Client: Which surface does this minibinder cover on its target, a bacterial carboxymuconolactone decarboxylase-like domain-containing protein?

Target: MSIERIDFAKVAPAAMQPFYSVEKYLGQCPLEPNLVELVKLRASQINGCGYCLDMHTKAARQNGENEQRLDVLNGWREVNLYSSRERAALAWTESLTLLSNNNVPDEVYEPLEKNFSETEIVDLTVLIAQINSWNRLAIALRKPLPVDAT

Starting binder: SDDRFFSYFLIRIMKDEMDFMEEVADKHGELKDLFKQLKEAFENGDYSEAYDLFDEFLDIVEEILEAEDDDDDDQ

Predicted structure:
């Protein structure tokens, strides 16, 4: 079990306020809520953030997401459970989360152009950057995962 | 605005910070009314209003912390 290093929300509330402001924007932007949660979950799977996986799985279920789609999300390429729009966003998420491993090639960008407006592409890119930042805060400072009451 | 689609993550953050905000409000009486309004808005499901109050609450916390720092440095 990991021990929390720093409770960053308590120690540095001023540093966290801009992060909360971006979350407010993303909660009201044109991207559909189910897509937002799939993106957050995929990035969190890649980065291994348990706190964020728990948070966004619960958020997705609150939005009525299908349990099978959540269960097999890391294999999204191998199953026919996601729309062309969702698949484009998931590929974008993987490329930007693993940014040091690729140069965000045209083969990832071109499907995005077919499925999203320019404003939505920017919103999606901001969303991915934001969840990666949350993953880093939670992992690096060892944000505790509360155990659900049964 | 459409509060039905207010960010689940922000709702969870505000919920998780309630004990912290209560502790600060107990220590700094000028925050008691603001905290009461925030808690009531949150409990009523008025999350957009609760967030605006939360943001204002944190602004005042920052002012308090700056004032305490200045008092230490006046020597």
């Amino acid at each position: 079990m990991s021990i929390e290093r720093i409770d960053f929300a308590k120690v540095a509330p001023a540093a966290m306020q801009p992060f909360y402001s971006v979350e407010k924007y993303l909660g009201q932007c044109p991207l559909e809520p189910n897509l937002v949660e799939l993106v957050k979950l995929r990035a969190s799977q890649i980065n291994g953030c348990g706190y964020c996986l728990d948070m966004h799985t619960k958020a997705a279920r609150q939005n009525g997401e299908n349990e099978q789609r959540l269960d097999v999300l890391n294999g999204w390429r191998e199953v026919n459970l996601y729309s062309s729009r969702e698949r484009a966003a998931l590929a974008w998420t993987e490329s930007l989360t693993l940014l040091s491993n690729n140069n965000v090639p045209d083969e990832v960008y071109e499907p995005l152009e077919k499925n999203f407006s320019e404003t939505e592409i920017v919103d999606l890119t901001v969303l991915i950057a934001q969840i990666n930042s949350w993953n880093r805060l939670a992992i690096a400072l060892r944000k505790p995962l509360p155990v659900d009451a049964t | 605005s459409d509060d039905r689609f207010f960010s689940y993550f922000l709702i969870r953050i505000m919920k998780d910070e309630m004990d912290f905000m209560e502790e600060v409000a107990d220590k700094h009486g000028e925050l008691k009314d603001l905290f009461k309004q925030l808690k009531e808005a949150f409990e009523n499901g008025d999350y957009s209003e609760a967030y605006d109050l939360f943001d204002e609450f944190l602004d005042i916390v920052e002012e308090i912390l700056e004032a305490e720092d200045d008092d230490d440095d006046d020597q």

Consultant: It covers a helical surface. Binder helix 3 lies along the target stretch from P13 to K24. Binder helix 1 shares the target's Y20 and K24 and also reaches K10, W134 and the patch from M55 to Q62. All structures and outcomes here are computed, so experiments might tell a different story.

Client: Could L58M cost the binder some of its grip?

Consultant: Yes, the predicted grip loosens. In helix 3, L58 rests against the target's P13, Q17 and Y20, whereas methionine keeps only Q17. A branched leucine probably fills this space better than a slender, flexible chain. The starting design remains the reference, the best so far, on which each edit is made.

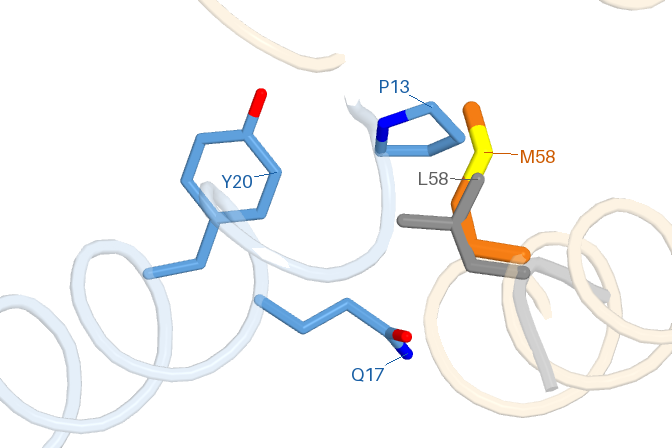
L58M beside target P13, Q17 and Y20, with the old side chain gray, the new one orange and target residues blue. Here and below, any dashes link polar atoms that lie close in one sampled model; a bond that most other predictions lack is treated as absent in the text.

Client: Tell me whether L10F improves affinity.

Consultant: No, predicted affinity drops sharply. L10, in helix 1, nestles against the target's Y20, E23 and K24. Phenylalanine holds no lasting contact, and binder I13 also loses target W134. The ring seems too bulky, disturbing the fit beyond its own position. L10 stays.

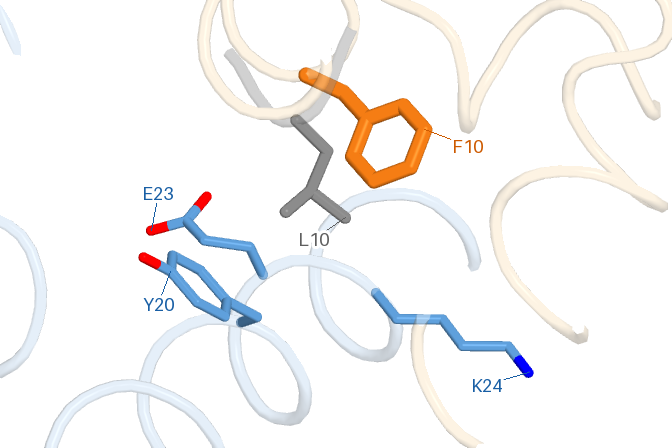
L10F with target Y20, E23 and K24.

Client: Does D59T reduce affinity?

Consultant: No, affinity seems to increase in the model. Both aspartate and threonine hydrogen bond to target Q17 from helix 3, so the contacts alone don't explain the gain. Possibly a neutral partner costs less to draw out of water than a charged one. The design with T59 becomes the reference.

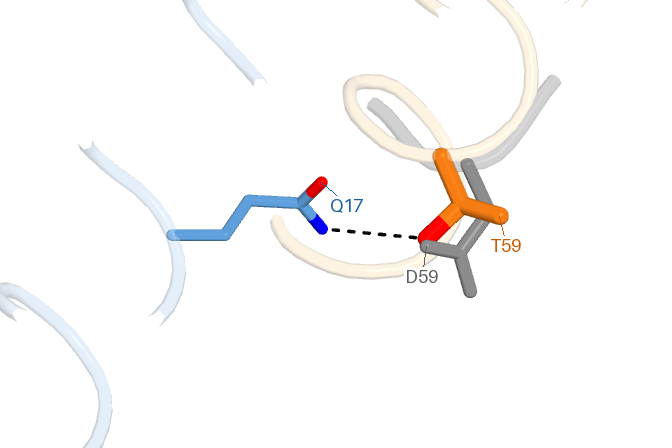
D59T with target Q17.

Client: Suppose F5T were introduced. What would happen to binding?

Consultant: Little change is predicted. This residue sits in the loop before helix 1, and in the reference it only grazes target G27, as does threonine. The aromatic ring appears to add little there. The reference keeps F5.

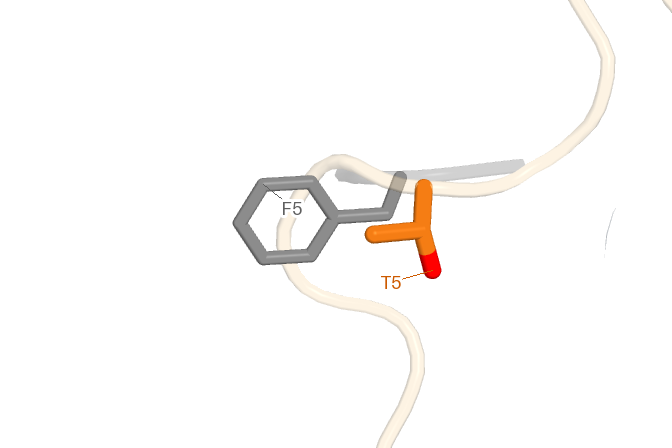
F5T, with no target residue near enough to be drawn.

Client: How's binding affected by L65I?

Consultant: It isn't, really, by prediction. L65, further along helix 3, leans on target P13, while isoleucine only brushes it. Loosening this peripheral contact seems to cost little, and the edit is not kept.

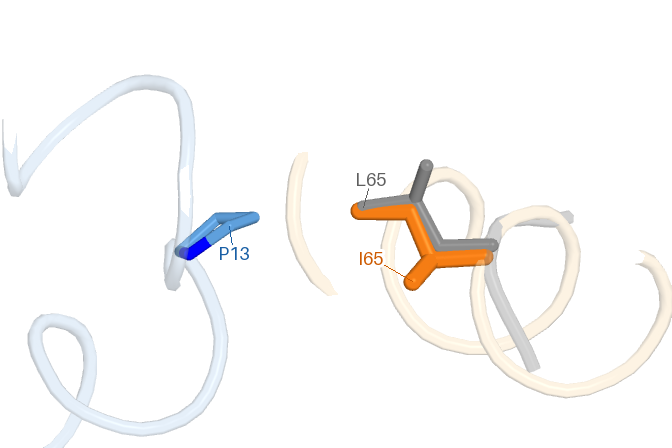
L65I with target P13.

Client: Comment on whether L58F favours or disfavours binding.

Consultant: It disfavours predicted binding. In the present reference, L58 lies against target Q17 and Y20. Phenylalanine keeps Q17 and reaches P13, but gives up Y20. As with methionine, that suggests the tyrosine contact matters, and touching P13 doesn't make up for it. L58 stays.

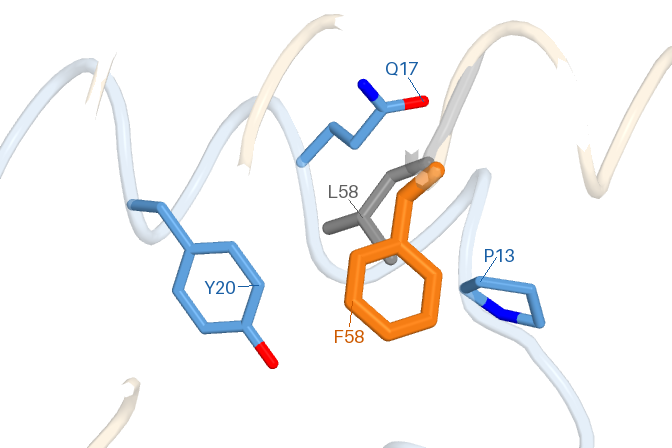
L58F with target P13, Q17 and Y20.

Client: With T59 now in place, could L58M cost the binder some grip?

Consultant: Yes, the modelled grip loosens a great deal. Methionine again holds target Q17 and lets go of Y20, so the neighbouring threonine doesn't rescue it. The contacts don't show why the penalty is larger this time. The reference is unchanged.

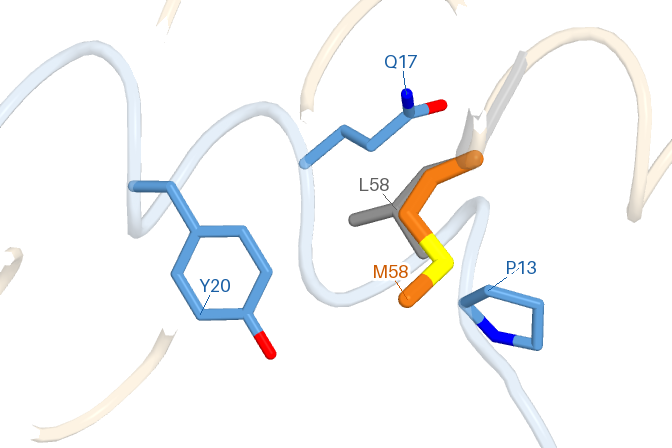
L58M in the T59 design, with target P13, Q17 and Y20.

Client: I'd like to know whether F54Q improves affinity.

Consultant: No, computed affinity drops. F54, a turn before L58 in helix 3, presses on target Y20, and glutamine scarcely reaches it. A broad nonpolar ring probably covers the tyrosine better than a polar amide can. F54 is retained.

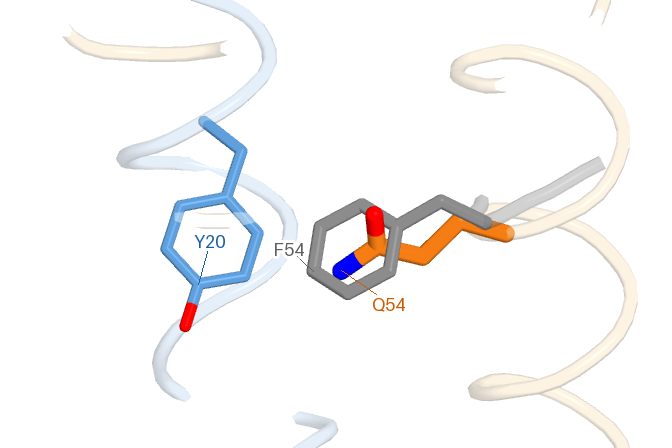
F54Q with target Y20.

Client: Does E62N reduce affinity?

Consultant: No, predicted affinity increases. E62, in helix 3, simply rests on target A14. Asparagine keeps that contact and adds hydrogen bonds to the A14 backbone and to Q17. Its short amide can both donate and accept hydrogen bonds, which likely suits this spot better than a long carboxylate. N62 joins T59 in the reference.

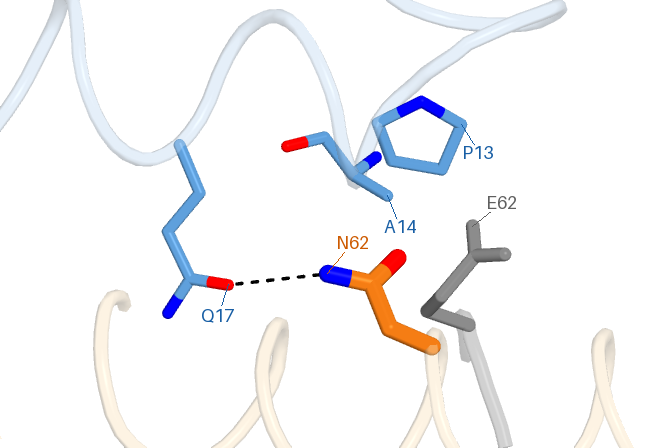
E62N with target P13, A14 and Q17.

Client: Suppose L10D were introduced. What would happen?

Consultant: Binding is predicted to weaken greatly. Leucine sits against target Y20, E23 and K24, but with aspartate the model can't place the binder reliably, so there are no new contacts to interpret. Burying a negative charge near target E23 is plausibly costly. Taken with L10F, this suggests the position demands both the right size and a nonpolar surface. L10 remains.

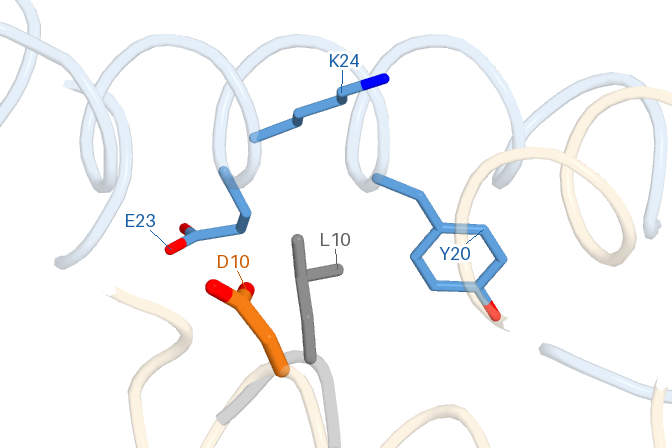
L10D with target Y20, E23 and K24.

Client: How's binding affected by L65F?

Consultant: Hardly at all, in the model. Phenylalanine lies on target P13 just as leucine does. Since isoleucine also makes little difference, this position seems tolerant of different nonpolar shapes. The reference keeps L65.

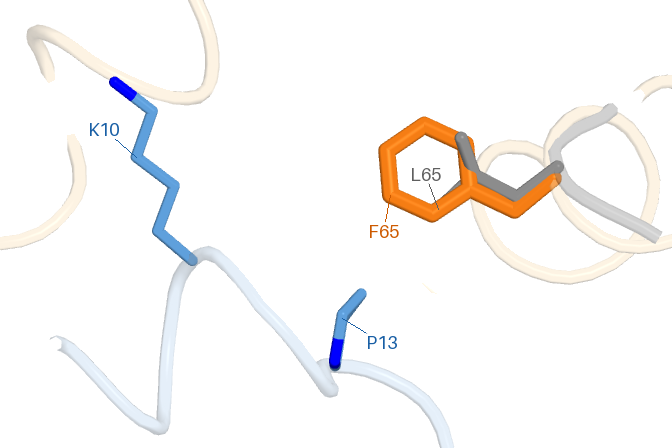
L65F with target K10 and P13.

Client: Comment on whether F20I favours or disfavours binding.

Consultant: It disfavours binding, as computed. Both side chains touch target K10 from helix 1, but with isoleucine the salt bridge from binder E23 to K10 disappears, and binder R12 no longer sits near target K58. Those changes hint at a shift in the helix. A flat ring may support the lysine's long chain better, though the cause is uncertain. F20 stays.

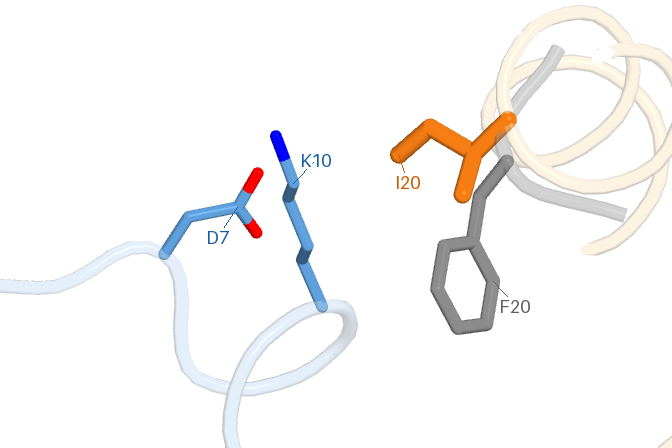
F20I with target D7 and K10.

Client: Could E17L cost the binder some of its grip?

Consultant: No, the predicted grip tightens. E17, in helix 1, only skims target A9, whereas leucine settles against both A9 and K10. The alanine's methyl group and the lysine's hydrocarbon stem offer a nonpolar surface that probably suits leucine. The salt bridge from binder E23 to target K10 is lost here too, so it appears dispensable. L17 enters the reference alongside T59 and N62.

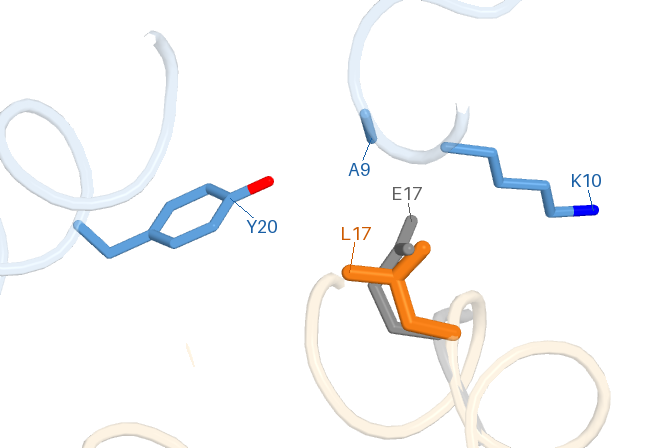
E17L with target A9, K10 and Y20.

Client: Can you say whether R12H improves affinity?

Consultant: No, modelled affinity is steady. R12, in helix 1, lies on target M55 with its positive charge close to target K58. Histidine keeps the M55 contact and removes that pairing of like charges, yet gains nothing clear. The repulsion may be weak, perhaps screened by water. R12 is kept.

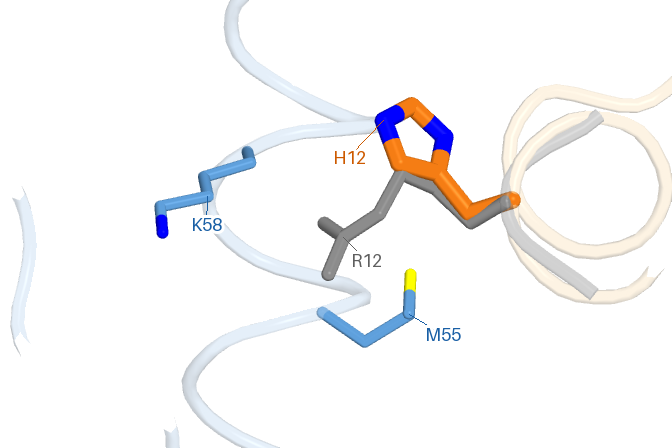
R12H with target M55 and K58.

Client: Does R4N reduce affinity?

Consultant: No, predicted affinity seems steady. Neither arginine nor asparagine makes a lasting contact with the target from this position in the opening loop, which fits the lack of effect. The reference keeps R4.

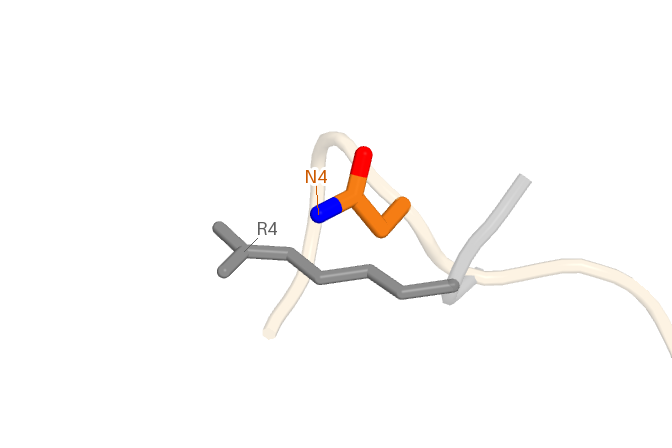
R4N, with no target residue within drawing range.

Client: Suppose D71E were introduced. What then?

Consultant: The model suggests little change at all. The edit lengthens an acidic side chain near the end of helix 3 without altering its charge, and neither version engages the target consistently. D71 stays.

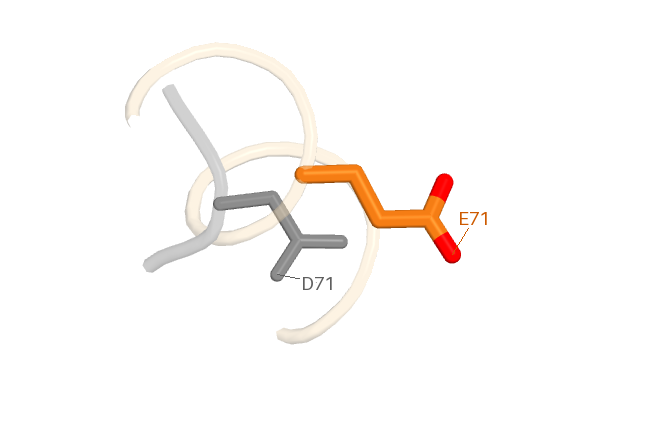
D71E, with no target residue close enough to show.

Client: How's binding affected by S48D?

Consultant: Not appreciably, by prediction. S48, at the start of helix 3, has no stable contact with the target, while aspartate forms a salt bridge to target K24. An exposed ion pair may earn little because both partners already interact well with water. The edit is not carried forward.

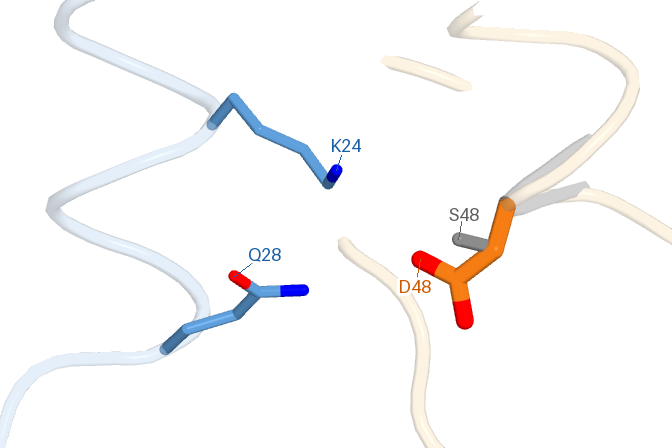
S48D with target K24 and Q28.

Client: Which design is best overall?

Consultant: The one combining E17L, D59T and E62N. Its predicted binding is far better than that of the starting design, and its interface is modelled with confidence.

Final binder: SDDRFFSYFLIRIMKDLMDFMEEVADKHGELKDLFKQLKEAFENGDYSEAYDLFDEFLTIVNEILEAEDDDDDDQ

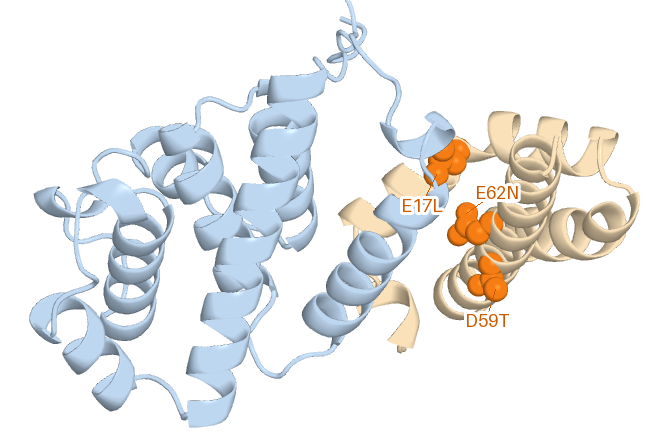
The final complex, with the target pale blue, the binder pale orange and side chains that differ from the start as orange spheres.

Client: So what does this target want from a binder?

Consultant: The predictions favour close nonpolar packing around target Y20, with leucines at binder positions 10 and 58 and an aromatic ring at 54. Around target A9 and K10, they favour leucine at binder position 17 and phenylalanine at 20. Beside target A14 and Q17, they favour short, neutral hydrogen bonders, namely threonine at binder position 59 and asparagine at 62.

Binder Y8, F9 and I13 together cover the target's M55 patch and W134, Y51 lies on target Y20 and K24, and D55 hydrogen bonds to target Q17. None of these is edited, so their preferences are unknown. Binder positions 4, 5, 12, 48, 65 and 71 tolerate the edits tried, and neither adding a peripheral salt bridge nor relieving a pair of like charges brings a clear predicted gain.

The predictions argue against a bulky ring or an acid at binder position 10, methionine or phenylalanine at 58, glutamine at 54 and isoleucine at 20. Above all, they favour keeping the snug fit around target Y20.